Biochemist: The target is acyl-CoA thioester hydrolase, with the sequence: MTSTMLEPAVEFGKIEQAIIHFDDLDASGLMHNARYALVLERVLSIYWARFGFSYEGGLPTSSDVVSAVREFSITYHVPIRGTGPVDVHFWVEKLGGSSAVYGFRFLSADHGTVHAEGRRVMVKFDPRTGRPDAWTPAGREVAAGLAKE

The starting minibinder is: SSSLIDISIDLKNGEPVYVESEKNEDGNSVIADAYKDGDDETVDLFVYDKNDEVVYYLDVDSEEALEKAIDEGKIEYELIDGIHYFTVNPDKI

Folding the sequences together gives this model.
Amino acid sequence: MTSTMLEPAVEFGKIEQAIIHFDDLDASGLMHNARYALVLERVLSIYWARFGFSYEGGLPTSSDVVSAVREFSITYHVPIRGTGPVDVHFWVEKLGGSSAVYGFRFLSADHGTVHAEGRRVMVKFDPRTGRPDAWTPAGREVAAGLAKE
Amino acid sequence: SSSLIDISIDLKNGEPVYVESEKNEDGNSVIADAYKDGDDETVDLFVYDKNDEVVYYLDVDSEEALEKAIDEGKIEYELIDGIHYFTVNPDKI
């Protein structure tokens, strides 16, 4: 009987598919280094929108969506080549009073290759005062559901 | 115009803890925003300019980020009896 082991990405966090488009590529046909951050933003935004946290209609639906990225780090291992599907694995490493530290990986569709991995620090803030803005109970629950443990 | 800012924070279990410093001579201030869940602590440090805009952020729980901030002279840090003490030098930011 074949292995009962699953890919580690299913054990914690979430995997979401992204599509790499022609305009994501550099002149060599590889995913441009800056596009990884944008693709991660898109998959996170889609995930949060499922719980009602979005900018639908152009305004935040909750104070929990008003945030800024304070740090982003990425290590590029194997380039993503050409257009097509990739999987983005993301989880929460730490959940602060007003912040979250995401870990992430970009995976080939068969999960056999780790294309890139890194960390993304976001901080919620009140745009009227510029001060940190604590998670609401509902938003903290969603973020905690992504915890790696 | 290089007035150091001292701030300390004593974490409380299960609640966000938020301490804001006085403004220095140049209008800078510091916020320490913390959360404790059992033995797990998170501390975020924010430095503001005179216009209340964030000019520096530090994830204190990142050993790499903390060591870099100390090496660059931006902050001094001590943990004494469970209390986090920071001295921030806005002139290095």
């Amino acid at each position: 009987m074949t292995s009962t082991m699953l890919e580690p990405a299913v054990e914690f966090g979430k995997i979401e598919q992204a599509i790499i488009h022609f305009d994501d590529l550099d002149a060599s046909g590889l995913m441009h280094n800056a596009r990884y951050a944008l693709v991660l933003e898109r998959v996170l935004s889609i995930y949060w929108a499922r719980f009602g946290f979005s900018y639908e209609g152009g305004l935040p639906t909750s104070s929990d969506v008003v945030s800024a990225v304070r740090e982003f780090s990425i290590t590029y291992h194997v380039p993503i080549r050409g257009t097509g599907p990739v999987d983005v694995h993301f989880w929460v490493e730490k959940l602060g009073g007003s912040s979250a530290v995401y870990g992430f990986r970009f995976l080939s569709a068969d999960h056999g290759t780790v294309h890139a991995e890194g960390r993304r620090v976001m901080v919620k803030f009140d745009p009227r005062t510029g001060r940190p803005d604590a998670w609401t109970p509902a938003g903290r629950e969603v973020a905690a559901g992504l915890a790696k443990e | 115009s290089s007035s150091l800012i001292d701030i300390s924070i004593d974490l409380k279990n299960g609640e966000p803890v938020y301490v804001e410093s006085e403004k220095n001579e140049d209008g800078n201030s510091v916020i320490a925003d913390a959360y404790k869940d059992g033995d797990d602590e998170t501390v975020d440090l924010f430095v503001y300019d005179k216009n209340d805009e964030v000019v520096y952020y530090l994830d204190v729980d990142s050993e790499e980020a903390l060591e870099k901030a100390i090496d660059e002279g931006k902050i001094e840090y001590e943990l004494i009896d469970g209390i986090h003490y920071f001295t921030v030098n806005p002139d290095k930011i």

All structures and binding outcomes here are predictions, with no affinity measurements behind them.

The first candidate carries V54N, in a binder loop. How does it fare?

Structural biologist: Predicted binding is reduced. The valine rests against the target's R70, and with asparagine the binder has no reliable placement. Losing a nonpolar contact may be the cost. The starting design remains the parent.

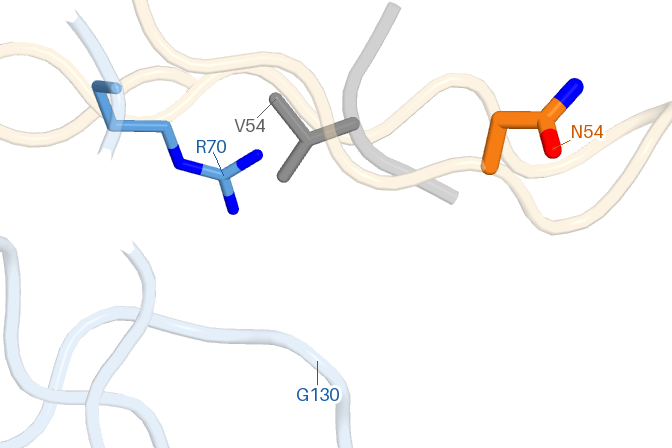
V54N overlaid on the parent's pose near target R70 and G130, with the old side chain gray, the new one orange and target residues blue. In every panel, a dashed line is a polar contact in that particular model; only those that persist from model to model count as bonds in the text.

Biochemist: What about F46W, in the binder's fourth strand?

Structural biologist: It is predicted to be deleterious. The phenylalanine lies against target V123 and P132, whereas the tryptophan candidate cannot be positioned with confidence. The larger ring may not fit that nonpolar patch.

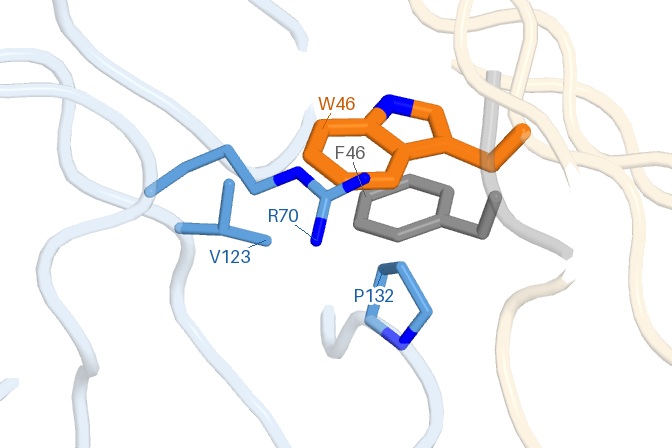
F46W with target R70, V123 and P132.

Biochemist: And A34G, in the third strand?

Structural biologist: Predicted binding is improved, making this the parent. Alanine has no steady target contact, and glycine only grazes target G97. Binder D52 and Y57 also lose their packing against target R131 and E71, respectively, so the contacts don't readily explain the gain.

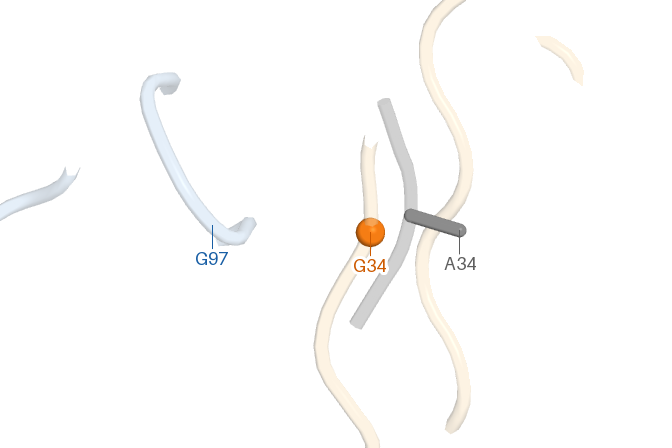
A34G with target G97.

Biochemist: What does V54N do on this parent?

Structural biologist: It is predicted to be strongly deleterious. Again the valine lying against target R70 is replaced, and again the modelled complex becomes uncertain. V54 stays.

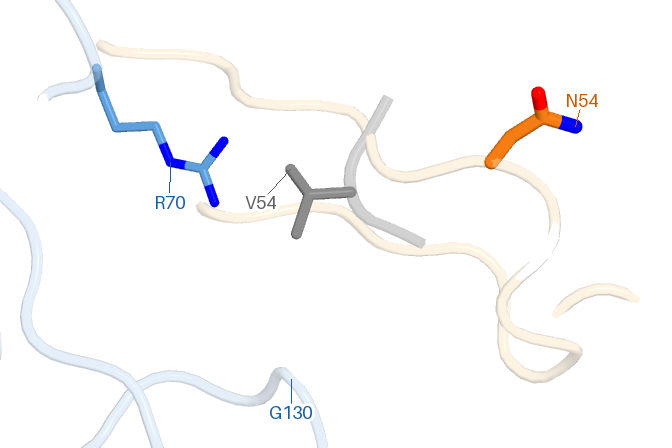
V54N overlaid on the parent's pose, with target R70 and G130.

Biochemist: Suppose two loop substitutions come together, V54Q and D61Q?

Structural biologist: Predicted binding is greatly reduced. In the parent, V54 touches target R70 and D61 forms a salt bridge with target K94. The glutamines remove a nonpolar side chain and a negative charge, and no dependable pose emerges. Either could be responsible.

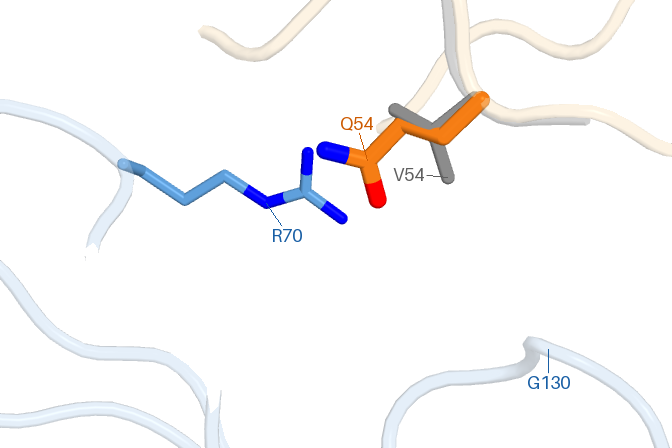
V54Q overlaid on the parent's pose, with target R70 and G130.

Biochemist: How does Y35D do, in the third strand?

Structural biologist: This substitution is predicted to be highly deleterious. The tyrosine lies against target G96 and R140, and with aspartate the binder's placement is unresolved. A short carboxylate probably cannot cover the surface that the ring does.

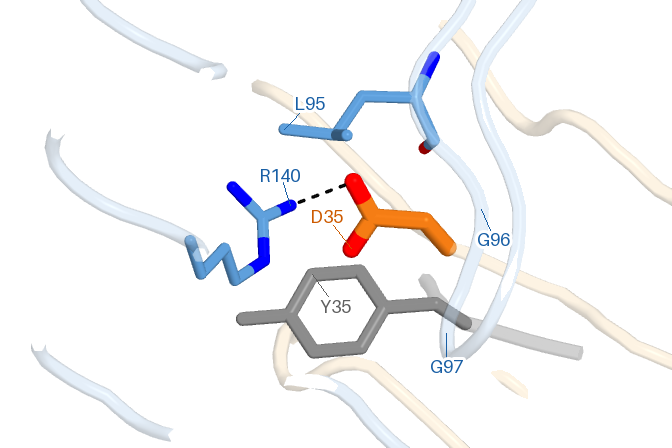
Y35D with target L95, G96, G97 and R140.

Biochemist: In the same strand, what about I31E with D33N?

Structural biologist: Predicted binding is sharply reduced. Binder I31 nestles against target R131 and P132, while binder D33 hydrogen-bonds to target S98. The candidate gives no trustworthy pose. Charge at a nonpolar contact could hurt, as could an altered hydrogen bond, but the effects aren't separable.

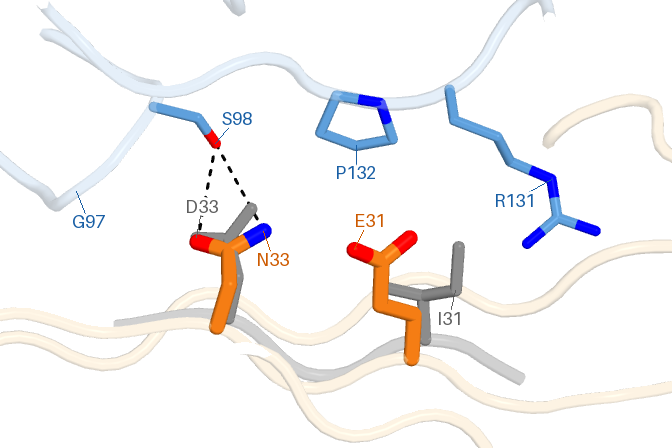
I31E and D33N with target G97, S98, R131 and P132.

Biochemist: And D33Y together with Y57F, in the fifth strand?

Structural biologist: The pair is predicted to be strongly deleterious. A bulky ring replaces the aspartate bonded to target S98, and binder Y57, which lies across target R70, V121 and V123, loses its hydroxyl. The new arrangement is too uncertain to read, and neither substitution can be blamed alone.

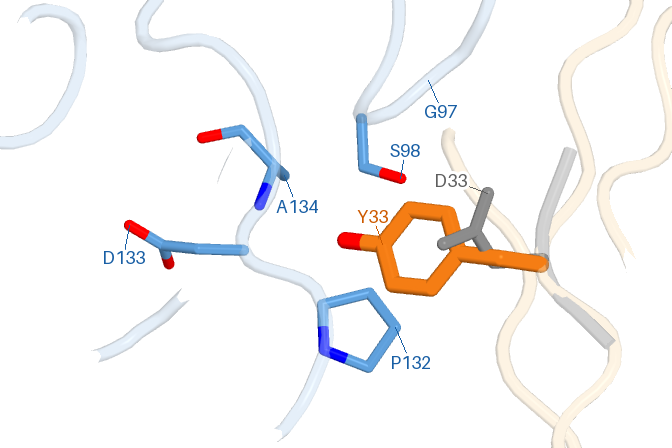
D33Y with target G97, S98, P132, D133 and A134.

Biochemist: What happens with Y35Q?

Structural biologist: Predicted binding is greatly reduced, with no convincing placement. Glutamine is uncharged, so aspartate's charge is unlikely to be the whole problem at this position. Both remove the ring that meets target G96 and R140.

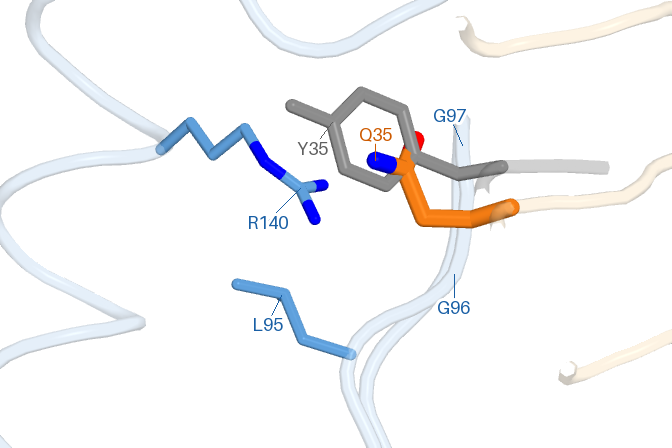
Y35Q with target L95, G96, G97 and R140.

Biochemist: How about Y18Q in the second strand, with T42S in the fourth?

Structural biologist: Together they are predicted to be beneficial, and both enter the parent. Y18 only brushes target R131 and P132, whereas Q18 hydrogen-bonds to the P132 backbone. T42 sits against target K94 and G96, and S42 keeps the K94 contact while adding a hydrogen bond to it.

Binder D33 also gains a hydrogen bond to the target's S98 backbone, and binder V43 a backbone hydrogen bond with K94. Better polar pairing may explain the gain, though neither substitution is isolated.

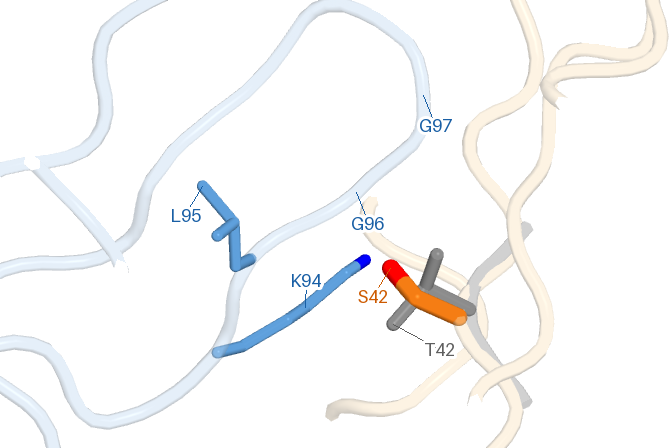
T42S with target K94, L95, G96 and G97.

Biochemist: What does V43Y do, next door in the fourth strand?

Structural biologist: Predicted binding is reduced. The backbone hydrogen bond with target K94 disappears, and tyrosine finds no steady contact. Binder D44 and D59 also lose salt bridges to K94, suggesting that the larger residue disturbs the local geometry.

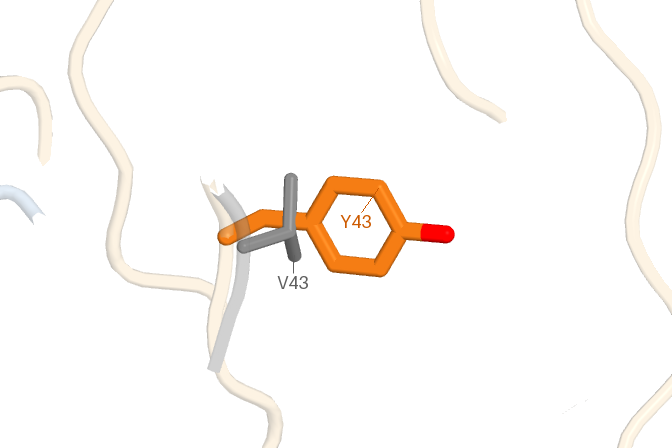
V43Y, with no target residue close enough to draw.

Biochemist: And D40K, in that same strand?

Structural biologist: It is predicted to be beneficial and is carried forward. Aspartate has no steady target contact, while lysine just reaches target E149. Reversing the charge near an acidic residue may help, although the contact is slight.

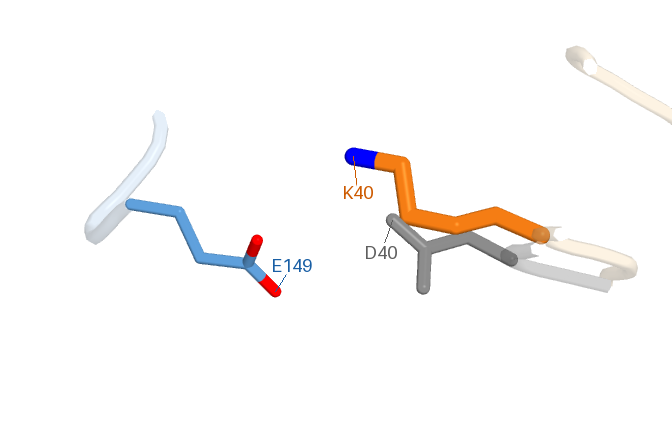
D40K with target E149.

Biochemist: What of E20H, in the second strand, combined with Y35R?

Structural biologist: Predicted binding is sharply reduced. E20's salt bridge with target R131 gives way to a glancing histidine contact. R35 hydrogen-bonds to the target's L95 backbone and lies against G96 and G97, but puts positive charge near target R140, where tyrosine rests in the parent.

The lost bridge and new repulsion plausibly outweigh the gains, even though binder K23 no longer sits near the like-charged R131.

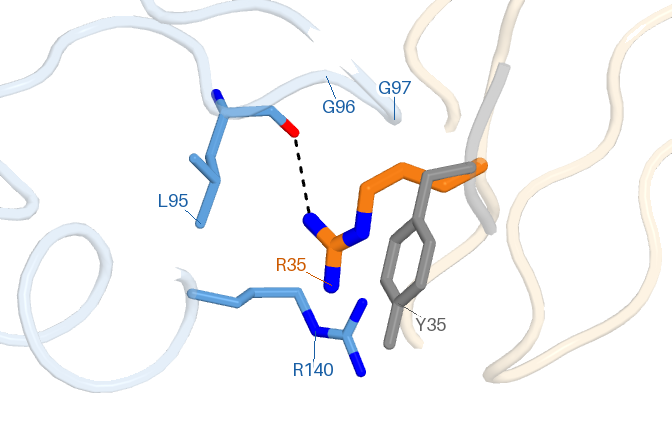
Y35R with target L95, G96, G97 and R140.

Biochemist: How does V43W compare with the parent?

Structural biologist: It is predicted to be deleterious. As with tyrosine, the backbone hydrogen bond to target K94 goes and no steady contact replaces it. Large aromatics seem to suit this position poorly, so valine stays.

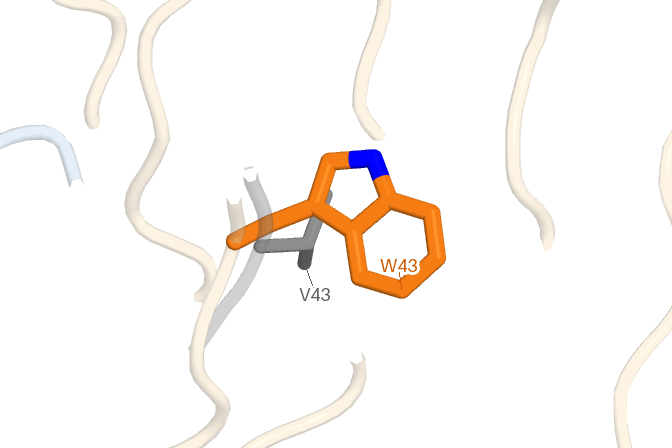
V43W, with no target residue near enough to show.

Biochemist: What about V54N with E67Q, in the binder's first helix?

Structural biologist: Predicted binding is improved, and this becomes the parent. V54 by now makes only marginal contact with target R70, whereas N54 hydrogen-bonds to it. Binder position 67 has no steady target contact before or after.

V54N alone is predicted to be deleterious on two earlier parents, so context appears to matter. The intervening substitutions may let asparagine pair with R70, or E67Q may contribute indirectly.

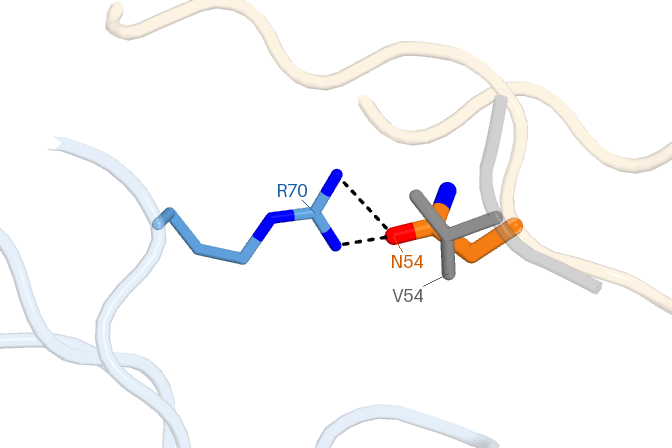
V54N with target R70.

Biochemist: And S42G, in the fourth strand?

Structural biologist: It is predicted to be neutral, so the parent keeps serine. S42 here lies against target K94 and hydrogen-bonds to the L95 backbone. Glycine only skims target K94 through G97, but binder Y35 gains contact with G96, which may compensate.

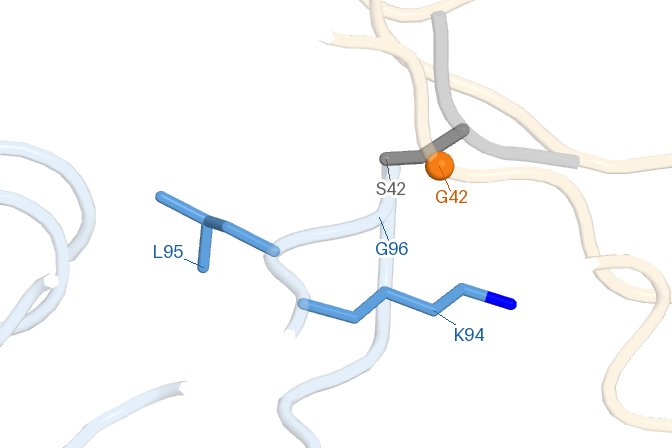
S42G with target K94, L95 and G96.

Biochemist: Which candidate is best overall?

Structural biologist: The one carrying Y18Q, A34G, D40K, T42S, V54N and E67Q. Its predicted binding is greatly improved over the start, and its interface is modelled with confidence.

Its sequence is: SSSLIDISIDLKNGEPVQVESEKNEDGNSVIADGYKDGDKESVDLFVYDKNDENVYYLDVDSEEALQKAIDEGKIEYELIDGIHYFTVNPDKI

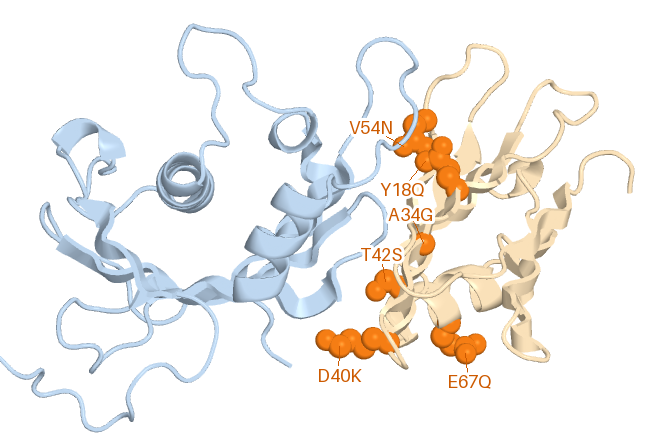
The whole final complex, with the target pale blue, the binder pale orange and side chains that differ from the start as orange spheres.

Biochemist: So what does this target want from a binder?

Structural biologist: The predictions favor a sheet with well-sized nonpolar and aromatic side chains: I31 against target R131 and P132, F46 against target V123 and P132, Y35 against target R140, and Y57 across target R70, V121 and V123.

Around these, they favor acidic groups facing the target's basic residues. Binder E20 and D52 pair with R131, and binder D44, D59 and D61 with K94. Polar side chains add hydrogen bonds, from binder Q18, D33, K40 and Y48 to target P132, S98, E149 and G130, respectively. Glycine suits binder position 34, serine or glycine suits 42, and asparagine at 54 is favored only in the later combination.

They disfavor large aromatics at binder position 43, tryptophan at 46, and trading the Y35 ring for aspartate or glutamine. Arginine at 35 and replacements of E20, I31, D33, Y57 or D61 also look risky, though that evidence comes only from paired substitutions.